Case study: a minibinder against soluble pyridine nucleotide transhydrogenase

The target is a soluble pyridine nucleotide transhydrogenase from an Alphaproteobacteria bacterium, possibly one domain of it.

Target sequence: MEQARIAMVHAFDLKYKTSIAPILPYGIYTIPECSAAGESEESLQKKGVAYLTGRASYGVNARGQIIGDDAGFLKLLFERDSMKLVGVHVIGEQATELIHIGLAGLLAKADVDLFIQACFNYPTLSELYKYAAYAALDARARSETLMGAGAG
Starting binder sequence: DDAEERRERVLDAVLEAVIKMREGDDLEEILKDVEKIQKDFAKYGSSPSDEIVDQTIAFVINIIKYYIKKKENQ

In silico complex, binder last:
Amino acid sequence: MEQARIAMVHAFDLKYKTSIAPILPYGIYTIPECSAAGESEESLQKKGVAYLTGRASYGVNARGQIIGDDAGFLKLLFERDSMKLVGVHVIGEQATELIHIGLAGLLAKADVDLFIQACFNYPTLSELYKYAAYAALDARARSETLMGAGAG
Amino acid sequence: DDAEERRERVLDAVLEAVIKMREGDDLEEILKDVEKIQKDFAKYGSSPSDEIVDQTIAFVINIIKYYIKKKENQ
């Protein structure tokens, strides 16, 4: 059942309210933990924004396997035309901490290449960002073949 | 509790550095500040939450370096 701890996540943005209000992260202390920042697929669809998803599973990540979390995943949403990061969604162990990497990317207006180049190969859950970025590039390549964009 | 506050202060500071970068502040100075934060935080324990904070700091450093290189190439 949903239990929002938005107040805890909002503690960071009291000073930065003007700069980051549209991308405020939030977390839910359920089992598994859930956290998100930026847009959702639903919000992008309502706005008519073409987007691509990149998804990476804890179950194939070395740290995720060590902690036994095979249900968790990280999902990145990129605007199709610019490939700028617009949304981050994490379900799994440490989701409420892991989200901050995505928040930094949202604040920096990072594109997909930054996640591939700047997210160095630590044997950690943060590698999910790199694999999700690669998955988004793969989705873009497939969509260019079909002349389609976004999750329709 | 005290570890939680420490993590929150560090995250706040490195995210503020990203905002300053976006606002056009001196990238070399911002990098120096965040690298000091990284070194200071590395002295603490290595709980799973601390590890993710370390990764967040490292990612912010890499963002700043990416944009320094990008400016040098323009």

The structures and effects described here are expected from a structure prediction model, not measured, and may not reflect real binding.

1. The first variant carries V18Y, on the binder's first helix, and is predicted to destabilize the complex by a wide margin. In the starting design, Val18 sits against the target's Leu107 and Ala108, a small, greasy patch. With Tyr18 the model no longer settles on a confident placement of the binder, so there are no new contacts to read. A likely reason is size: a tyrosine ring needs far more room than valine. The mutation is dropped, and the starting design remains the running best.

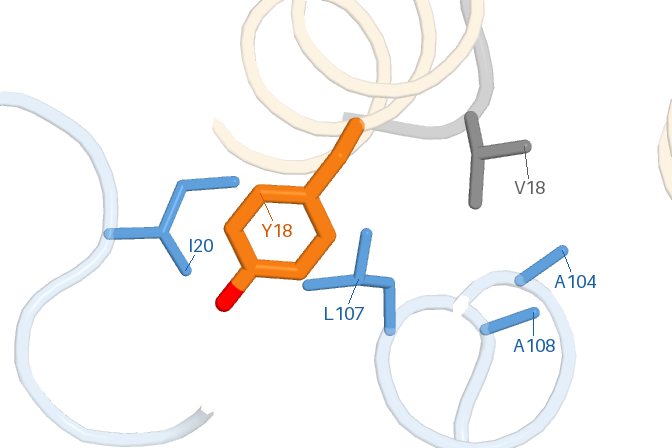
V18Y in close-up, with the old side chain in gray, the new one in orange and the target's Ile20, Ala104, Leu107 and Ala108 in blue. Each close-up shows one of several predicted models, with close polar atoms joined by dashes; the text follows the consensus of the predictions, so the two can differ.

2. D12W, near the start of the same helix, gives a poorer predicted binder. Asp12 forms a salt bridge with the target's Lys15. Trp12 gives up that charge pairing and lies instead against Phe12, Lys15 and Tyr16 of the target. On paper this is a fair exchange of charge for aromatic contact, yet the prediction goes against it. The bulk of tryptophan may be hard to accommodate here, though the contacts alone do not show it. Asp12 stays.

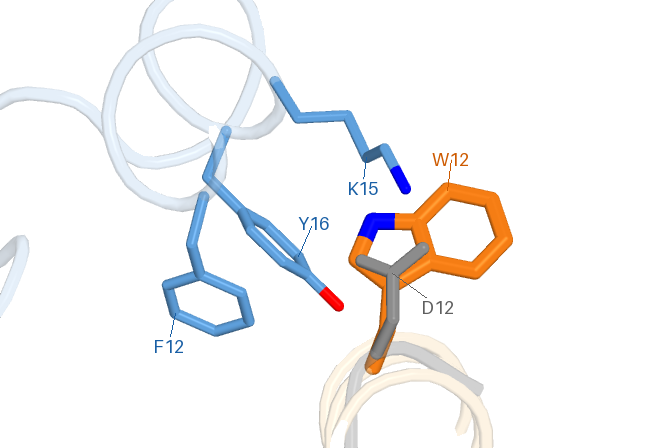
D12W in close-up, with the target's Phe12, Lys15 and Tyr16.

3. The next variant combines D12Q with P48E, the latter at the start of the binder's third helix, and it comes out ahead in the prediction. Gln12 also loses the salt bridge to the target's Lys15, but rests against Phe12 and Tyr16 with a smaller, uncharged side chain. Pro48 has only a marginal contact with the target's Gln94, while Glu48 packs against it properly. The two mutations arrive together, so neither can be credited alone. The result does suggest that the salt bridge at position 12 is dispensable. Both mutations are carried forward in the new running best.

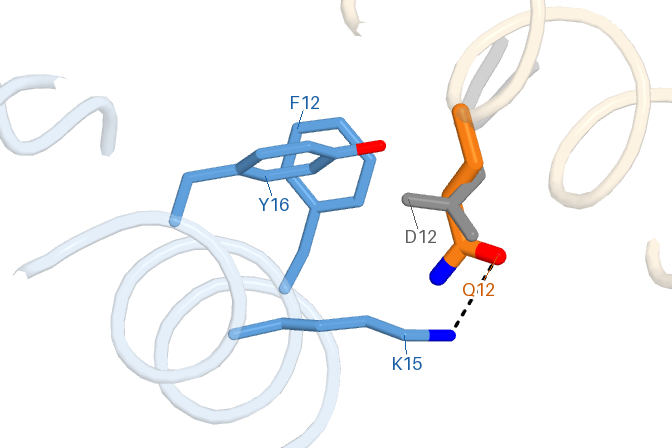
D12Q in close-up, with the target's Phe12, Lys15 and Tyr16.

4. F59I and N62M, both on the third helix, are together predicted to weaken binding severely. In the running best, Phe59 reaches into a nonpolar pocket formed by the target's Ile101, Ala104, Leu114 and Phe115. Ile59 keeps Leu114, adds Phe120 and loses the rest. Asn62 has only slight contact with Ala118 and Cys119, and Met62 gains firmer packing on Leu114 and Ala118. Binder Tyr66 meanwhile lets go of Leu114. Isoleucine is probably too small to fill the space left by the phenylalanine ring, but the pairing leaves the share of each mutation open.

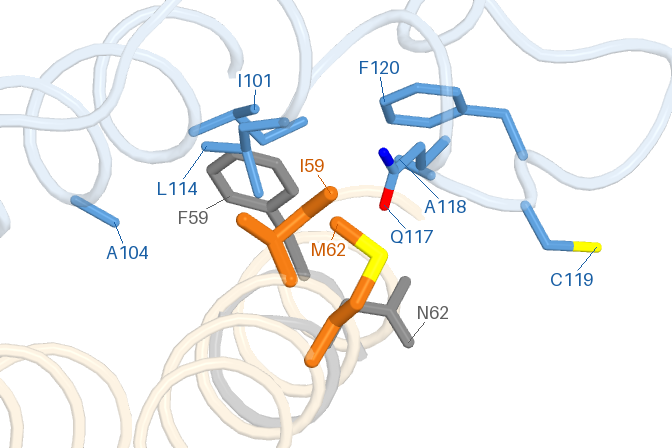
F59I and N62M in close-up, with the target's Ile101, Ala104, Leu114, Gln117, Ala118, Cys119 and Phe120.

5. D2E, at the binder's N-terminal end, is predicted to be harmless, leaving the ranking about where it was. Neither Asp2 nor Glu2 keeps a steady contact with the target, and both carry the same negative charge. Elsewhere, binder Glu16 picks up a salt bridge with the target's Lys15, but this brings no visible benefit. A conservative change away from the interface would be expected to matter little. The running best is kept as it was.

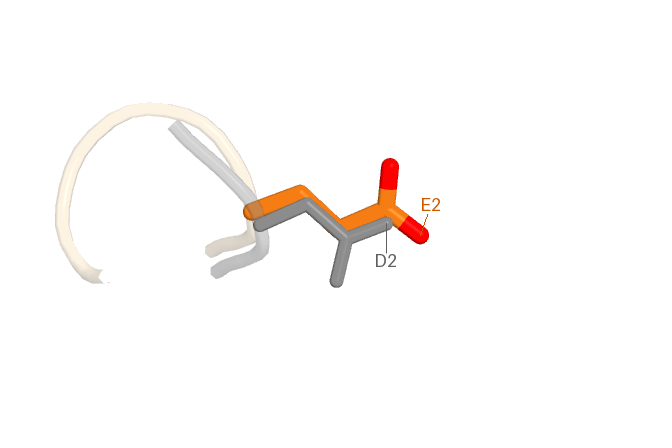
D2E in close-up, where no target residue is close enough to be drawn.

6. M21F, on the first helix, is predicted to be harmful, though not drastically so. Met21 packs on the target's Ala108, and Phe21 does the same, while the neighbouring binder residue Arg22 gains contact with Leu107. The list of contacts therefore looks no poorer than before and does not explain the result. One possibility is that a rigid ring fits less easily than flexible methionine beside this small alanine. Met21 is retained.

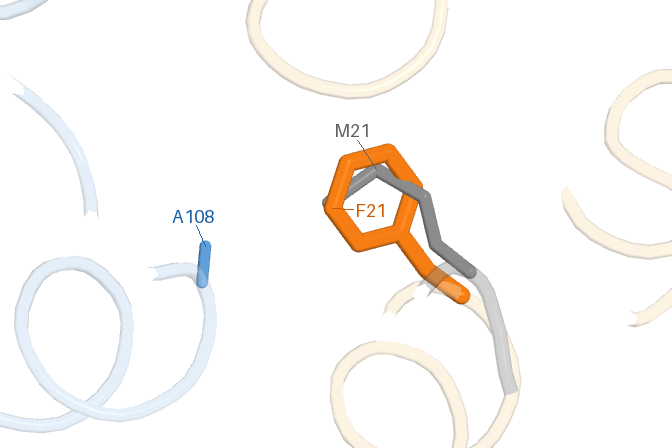
M21F in close-up, with the target's Ala108.

7. F59T returns to the pocket on the third helix, this time as a single mutation, and the variant falls far behind the running best in the prediction. Phe59 touches the target's Ile101, Ala104, Leu114 and Phe115, whereas Thr59 only grazes Ile101 and Phe120. Threonine is both smaller and more polar than phenylalanine, so it probably leaves a nonpolar cavity poorly filled. With no second mutation to share the blame, this variant shows directly how much the model relies on the side chain at position 59.

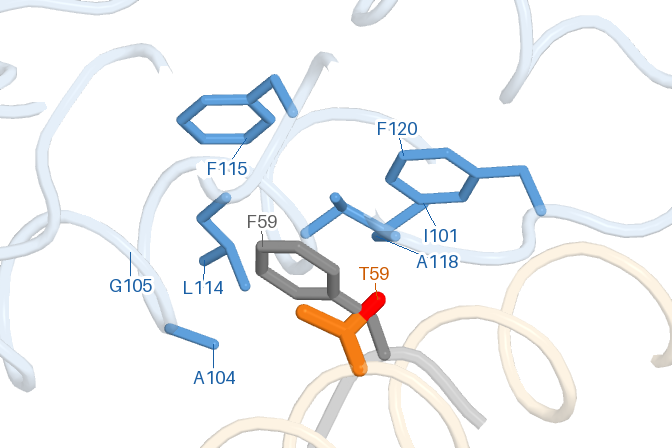
F59T in close-up, with the target's Ile101, Ala104, Gly105, Leu114, Phe115, Ala118 and Phe120.

8. Q55N and I63F, both on the third helix, make a much poorer predicted binder when combined. Gln55 packs on the target's Thr124. Asn55 looks busier, with hydrogen bonds to Thr124, Ser126 and the backbone of Asn121 and Tyr122, plus packing on Phe120 and Ser126. Ile63 packs on Ala104, Ala108 and Leu114, and Phe63 loses Ala104. The richer polar contacts at position 55 do not rescue the variant. The larger ring at position 63 may be the burden, but the pair is never separated.

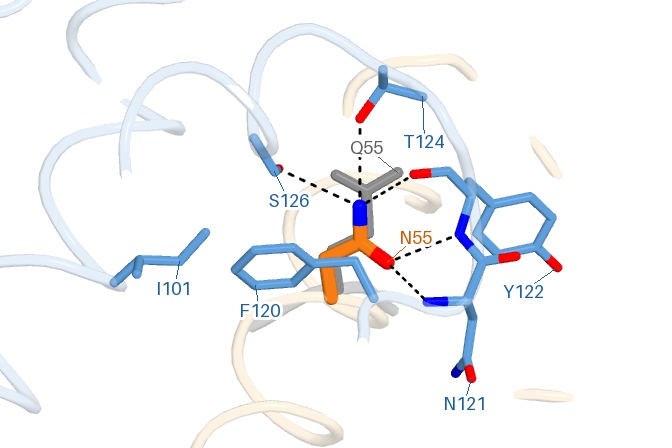
Q55N in close-up, with the target's Ile101, Phe120, Asn121, Tyr122, Thr124 and Ser126.

9. F59Y keeps an aromatic ring at position 59 and adds only a hydroxyl group, yet it is predicted to destabilize the complex strongly. Tyr59 still meets the target's Ile101, Ala104 and Phe115 and gains Ala118, but loses Leu114. The whole binder shifts in its predicted placement, and binder Ile63 loses both Ala104 and Leu114. The added polar group is probably unwelcome in such a nonpolar pocket. Phe59 therefore remains in the running best.

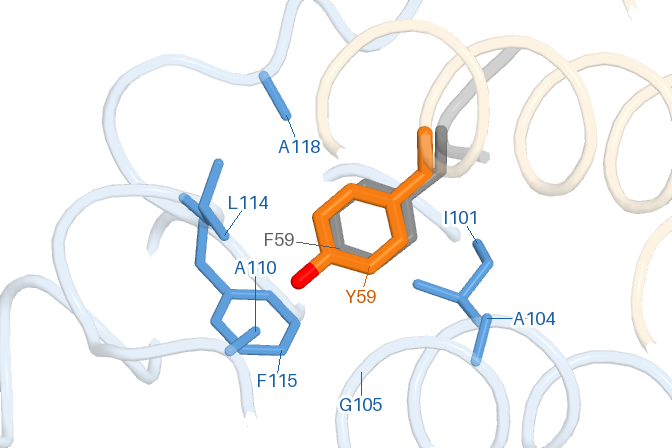
F59Y in close-up, with the target's Ile101, Ala104, Gly105, Ala110, Leu114, Phe115 and Ala118.

10. E51P and I63V, on the third helix, together come out behind in the prediction. Glu51 holds a salt bridge with the target's Arg63, and Pro51 has no steady contact at all. Ile63 packs on Ala104, Ala108 and Leu114, while the shorter Val63 keeps only Leu114. Binder Asp50 also ends up near the target's Glu97, where like charges should repel. Lost charge pairing and lost nonpolar packing could each contribute, and this variant cannot apportion them.

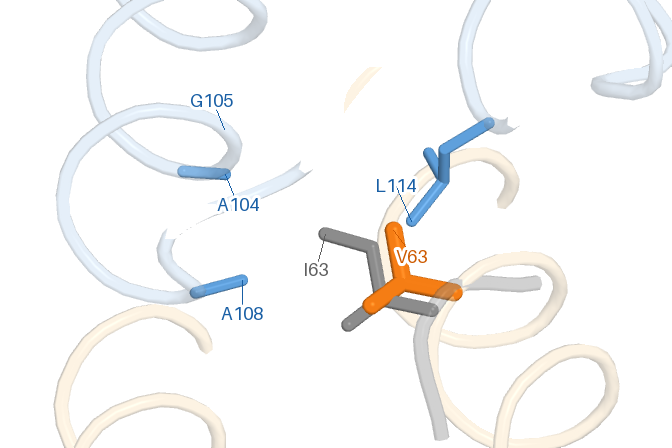
I63V in close-up, with the target's Ala104, Gly105, Ala108 and Leu114.

11. F59M and N62K, again on the third helix, are jointly predicted to weaken binding. Met59 holds on to the target's Ile101 and Phe115 and gains Ala118, but gives up Ala104 and Leu114. Lys62 packs on Ala118, which Asn62 hardly reached. Binder Leu15 and Gln55 gain contacts with Tyr16 and Thr124, while Ile63 loses Ala104. Methionine is nonpolar and fairly long, but it probably fills the pocket less completely than a phenylalanine ring. The part played by Lys62 is unresolved.

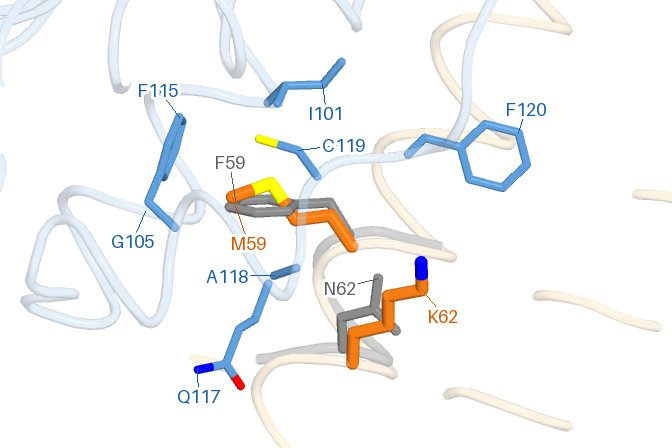
F59M and N62K in close-up, with the target's Ile101, Gly105, Phe115, Gln117, Ala118, Cys119 and Phe120.

12. L11F, on the first helix, and E51R, on the third, together leave the predicted ranking about level. Leu11 packs on the target's His100, and Phe11 covers Glu97 as well. Glu51 pairs with Arg63, whereas Arg51 places a second positive charge beside it. Binder Glu48 gains contact with Arg63, and Phe59 with Phe120, while Gln12 leaves Tyr16. The gains may offset the unfavourable charges, though the pair does not prove it. Neither mutation is adopted.

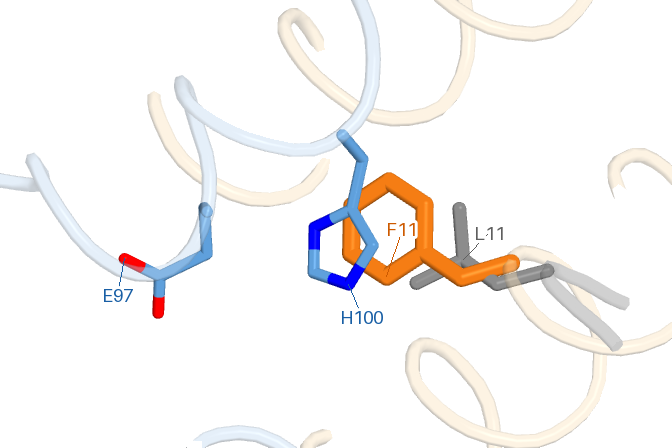
L11F in close-up, with the target's Glu97 and His100.

13. R22M, on the first helix, is predicted to strengthen binding. Arg22 packs on the target's Ala108 and Lys109, and Met22 touches the same two residues. What changes is the character of the side chain: a positive charge next to Lys109 gives way to a neutral, nonpolar group. Relief from that repulsion is a plausible reason. Binder Gln55 also gains contact with Phe120. R22M joins D12Q and P48E in the new running best.

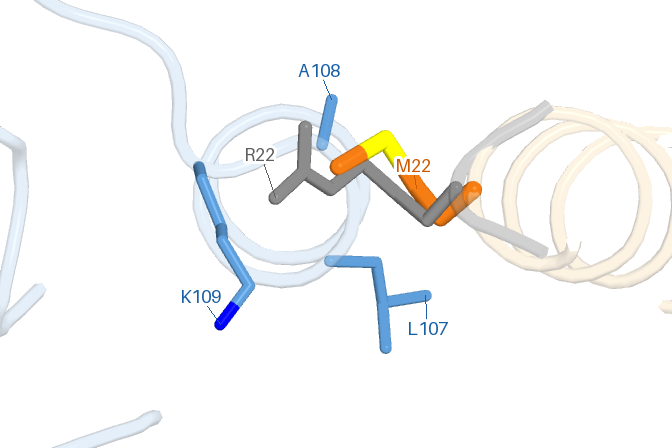
R22M in close-up, with the target's Leu107, Ala108 and Lys109.

14. I19Y, on the first helix, makes almost no difference to the predicted ranking. Ile19 packs on the target's Leu107. Tyr19 abandons it and has only a light touch on Ser19, and binder Gln55 loses Phe120. Fewer contacts might be expected to cost something, so the contacts do not explain the level result. At most, the packing of Ile19 on Leu107 seems not to be essential. Ile19 stays in the running best.

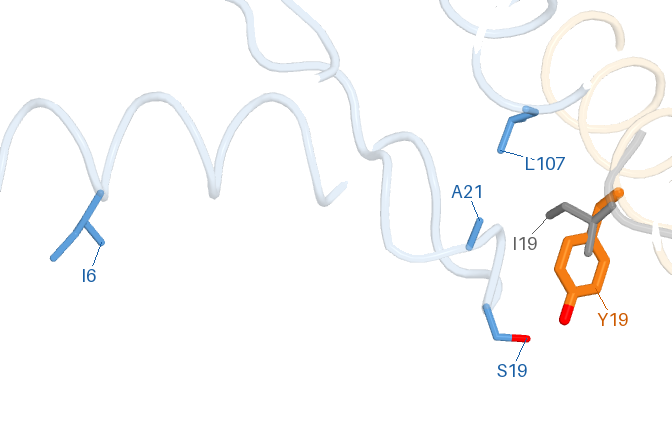
I19Y in close-up, with the target's Ile6, Ser19, Ala21 and Leu107.

15. Q55K, on the third helix, gives a poorer predicted binder. Gln55 packs on the target's Phe120, Thr124 and Ser126 and hydrogen-bonds to Ser126. Lys55 keeps Phe120 and Ser126 and gains Tyr122, but loses Thr124 and the hydrogen bond. The new positive charge finds no acidic partner among these neighbours, which may be why the exchange does not pay. Gln55 is kept.

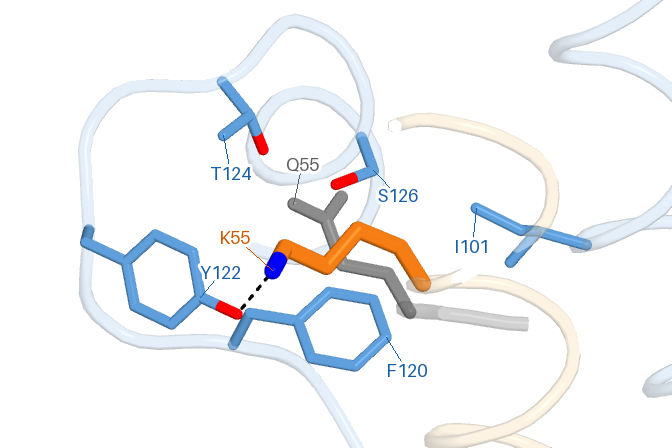
Q55K in close-up, with the target's Ile101, Phe120, Tyr122, Thr124 and Ser126.

16. Q55D, at the same position, is a better predicted binder than the running best. Gln55 has a single hydrogen bond, to the target's Ser126. Asp55 forms hydrogen bonds with Asn121, Thr124 and Ser126, as well as with the backbone of Asn121, and still packs on Phe120. Binder Glu51 gains Thr124, although Phe59 loses Ala104. A short, acidic acceptor probably suits this cluster of polar groups. Q55D is carried forward alongside D12Q, P48E and R22M.

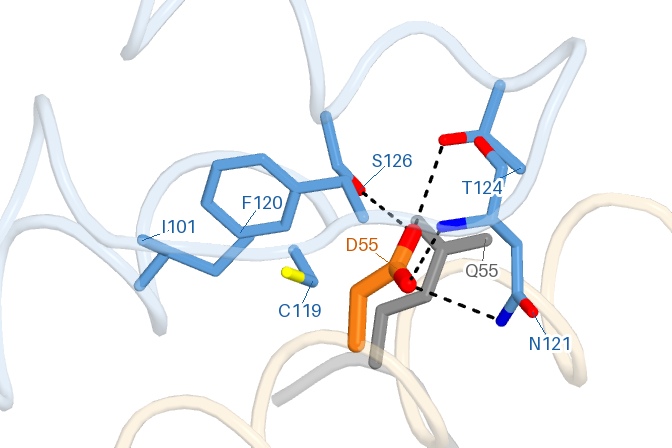
Q55D in close-up, with the target's Ile101, Cys119, Phe120, Asn121, Thr124 and Ser126.

17. M22V, on the first helix, is predicted to be neither helpful nor harmful. Met22 packs on the target's Ala108 and Lys109, while the shorter Val22 makes only weak contact with Leu107 and Ala108. Binder Ile19 gains Tyr16, which may compensate. Both side chains are uncharged, so the result fits the idea that avoiding a positive charge here matters more than reach. Met22 is retained.

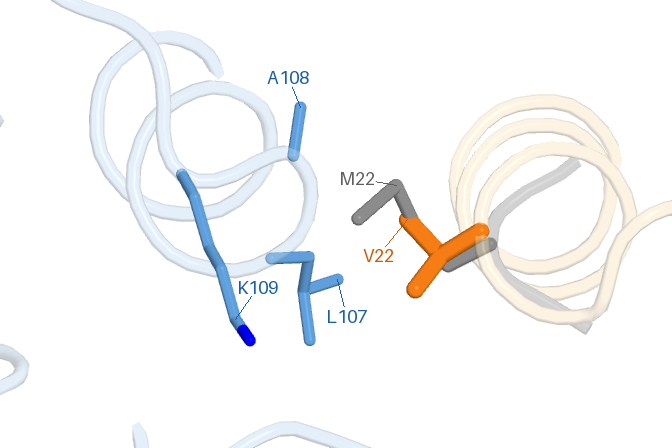
M22V in close-up, with the target's Leu107, Ala108 and Lys109.

The overall best is therefore the variant with Q55D, which carries D12Q, R22M, P48E and Q55D and ranks far better than the starting design in the prediction. In its modelled interface, Glu48 also forms a salt bridge with the target's Arg63.

Final binder sequence: DDAEERRERVLQAVLEAVIKMMEGDDLEEILKDVEKIQKDFAKYGSSESDEIVDDTIAFVINIIKYYIKKKENQ

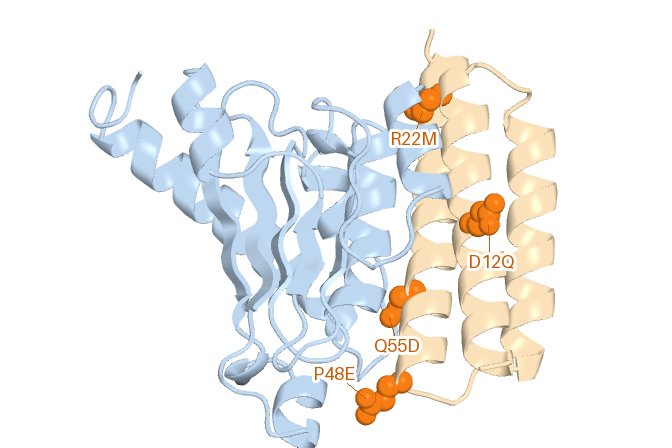
The whole final complex, with the target in pale blue, the binder in pale orange and the side chains that differ from the start as orange spheres.

What this target wants from a binder

The predictions favor a nonpolar core flanked by well-placed polar groups. Position 59 is the clearest anchor: it wants phenylalanine, since Thr59 and Tyr59 each fail badly alone, and Ile59 and Met59 fail in company. Position 18 wants a small nonpolar side chain against Leu107 and Ala108, not a tyrosine. Ile63 is best left alone, although both replacements were tried only alongside other mutations.

Position 55 wants a short acidic side chain facing Asn121, Thr124 and Ser126, and lysine is best avoided there. Position 22, beside Lys109, favors an uncharged, nonpolar side chain over arginine. At position 12, glutamine is acceptable and tryptophan is not, while the benefit of Glu48 near Gln94 and Arg63 remains tied to D12Q. Glu51 pairs sensibly with Arg63, but its importance is unsettled. Positions 2 and 19 tolerate the changes tried. Above all, the predictions warn against judging a mutation by its number of contacts: fit and chemical character matter more.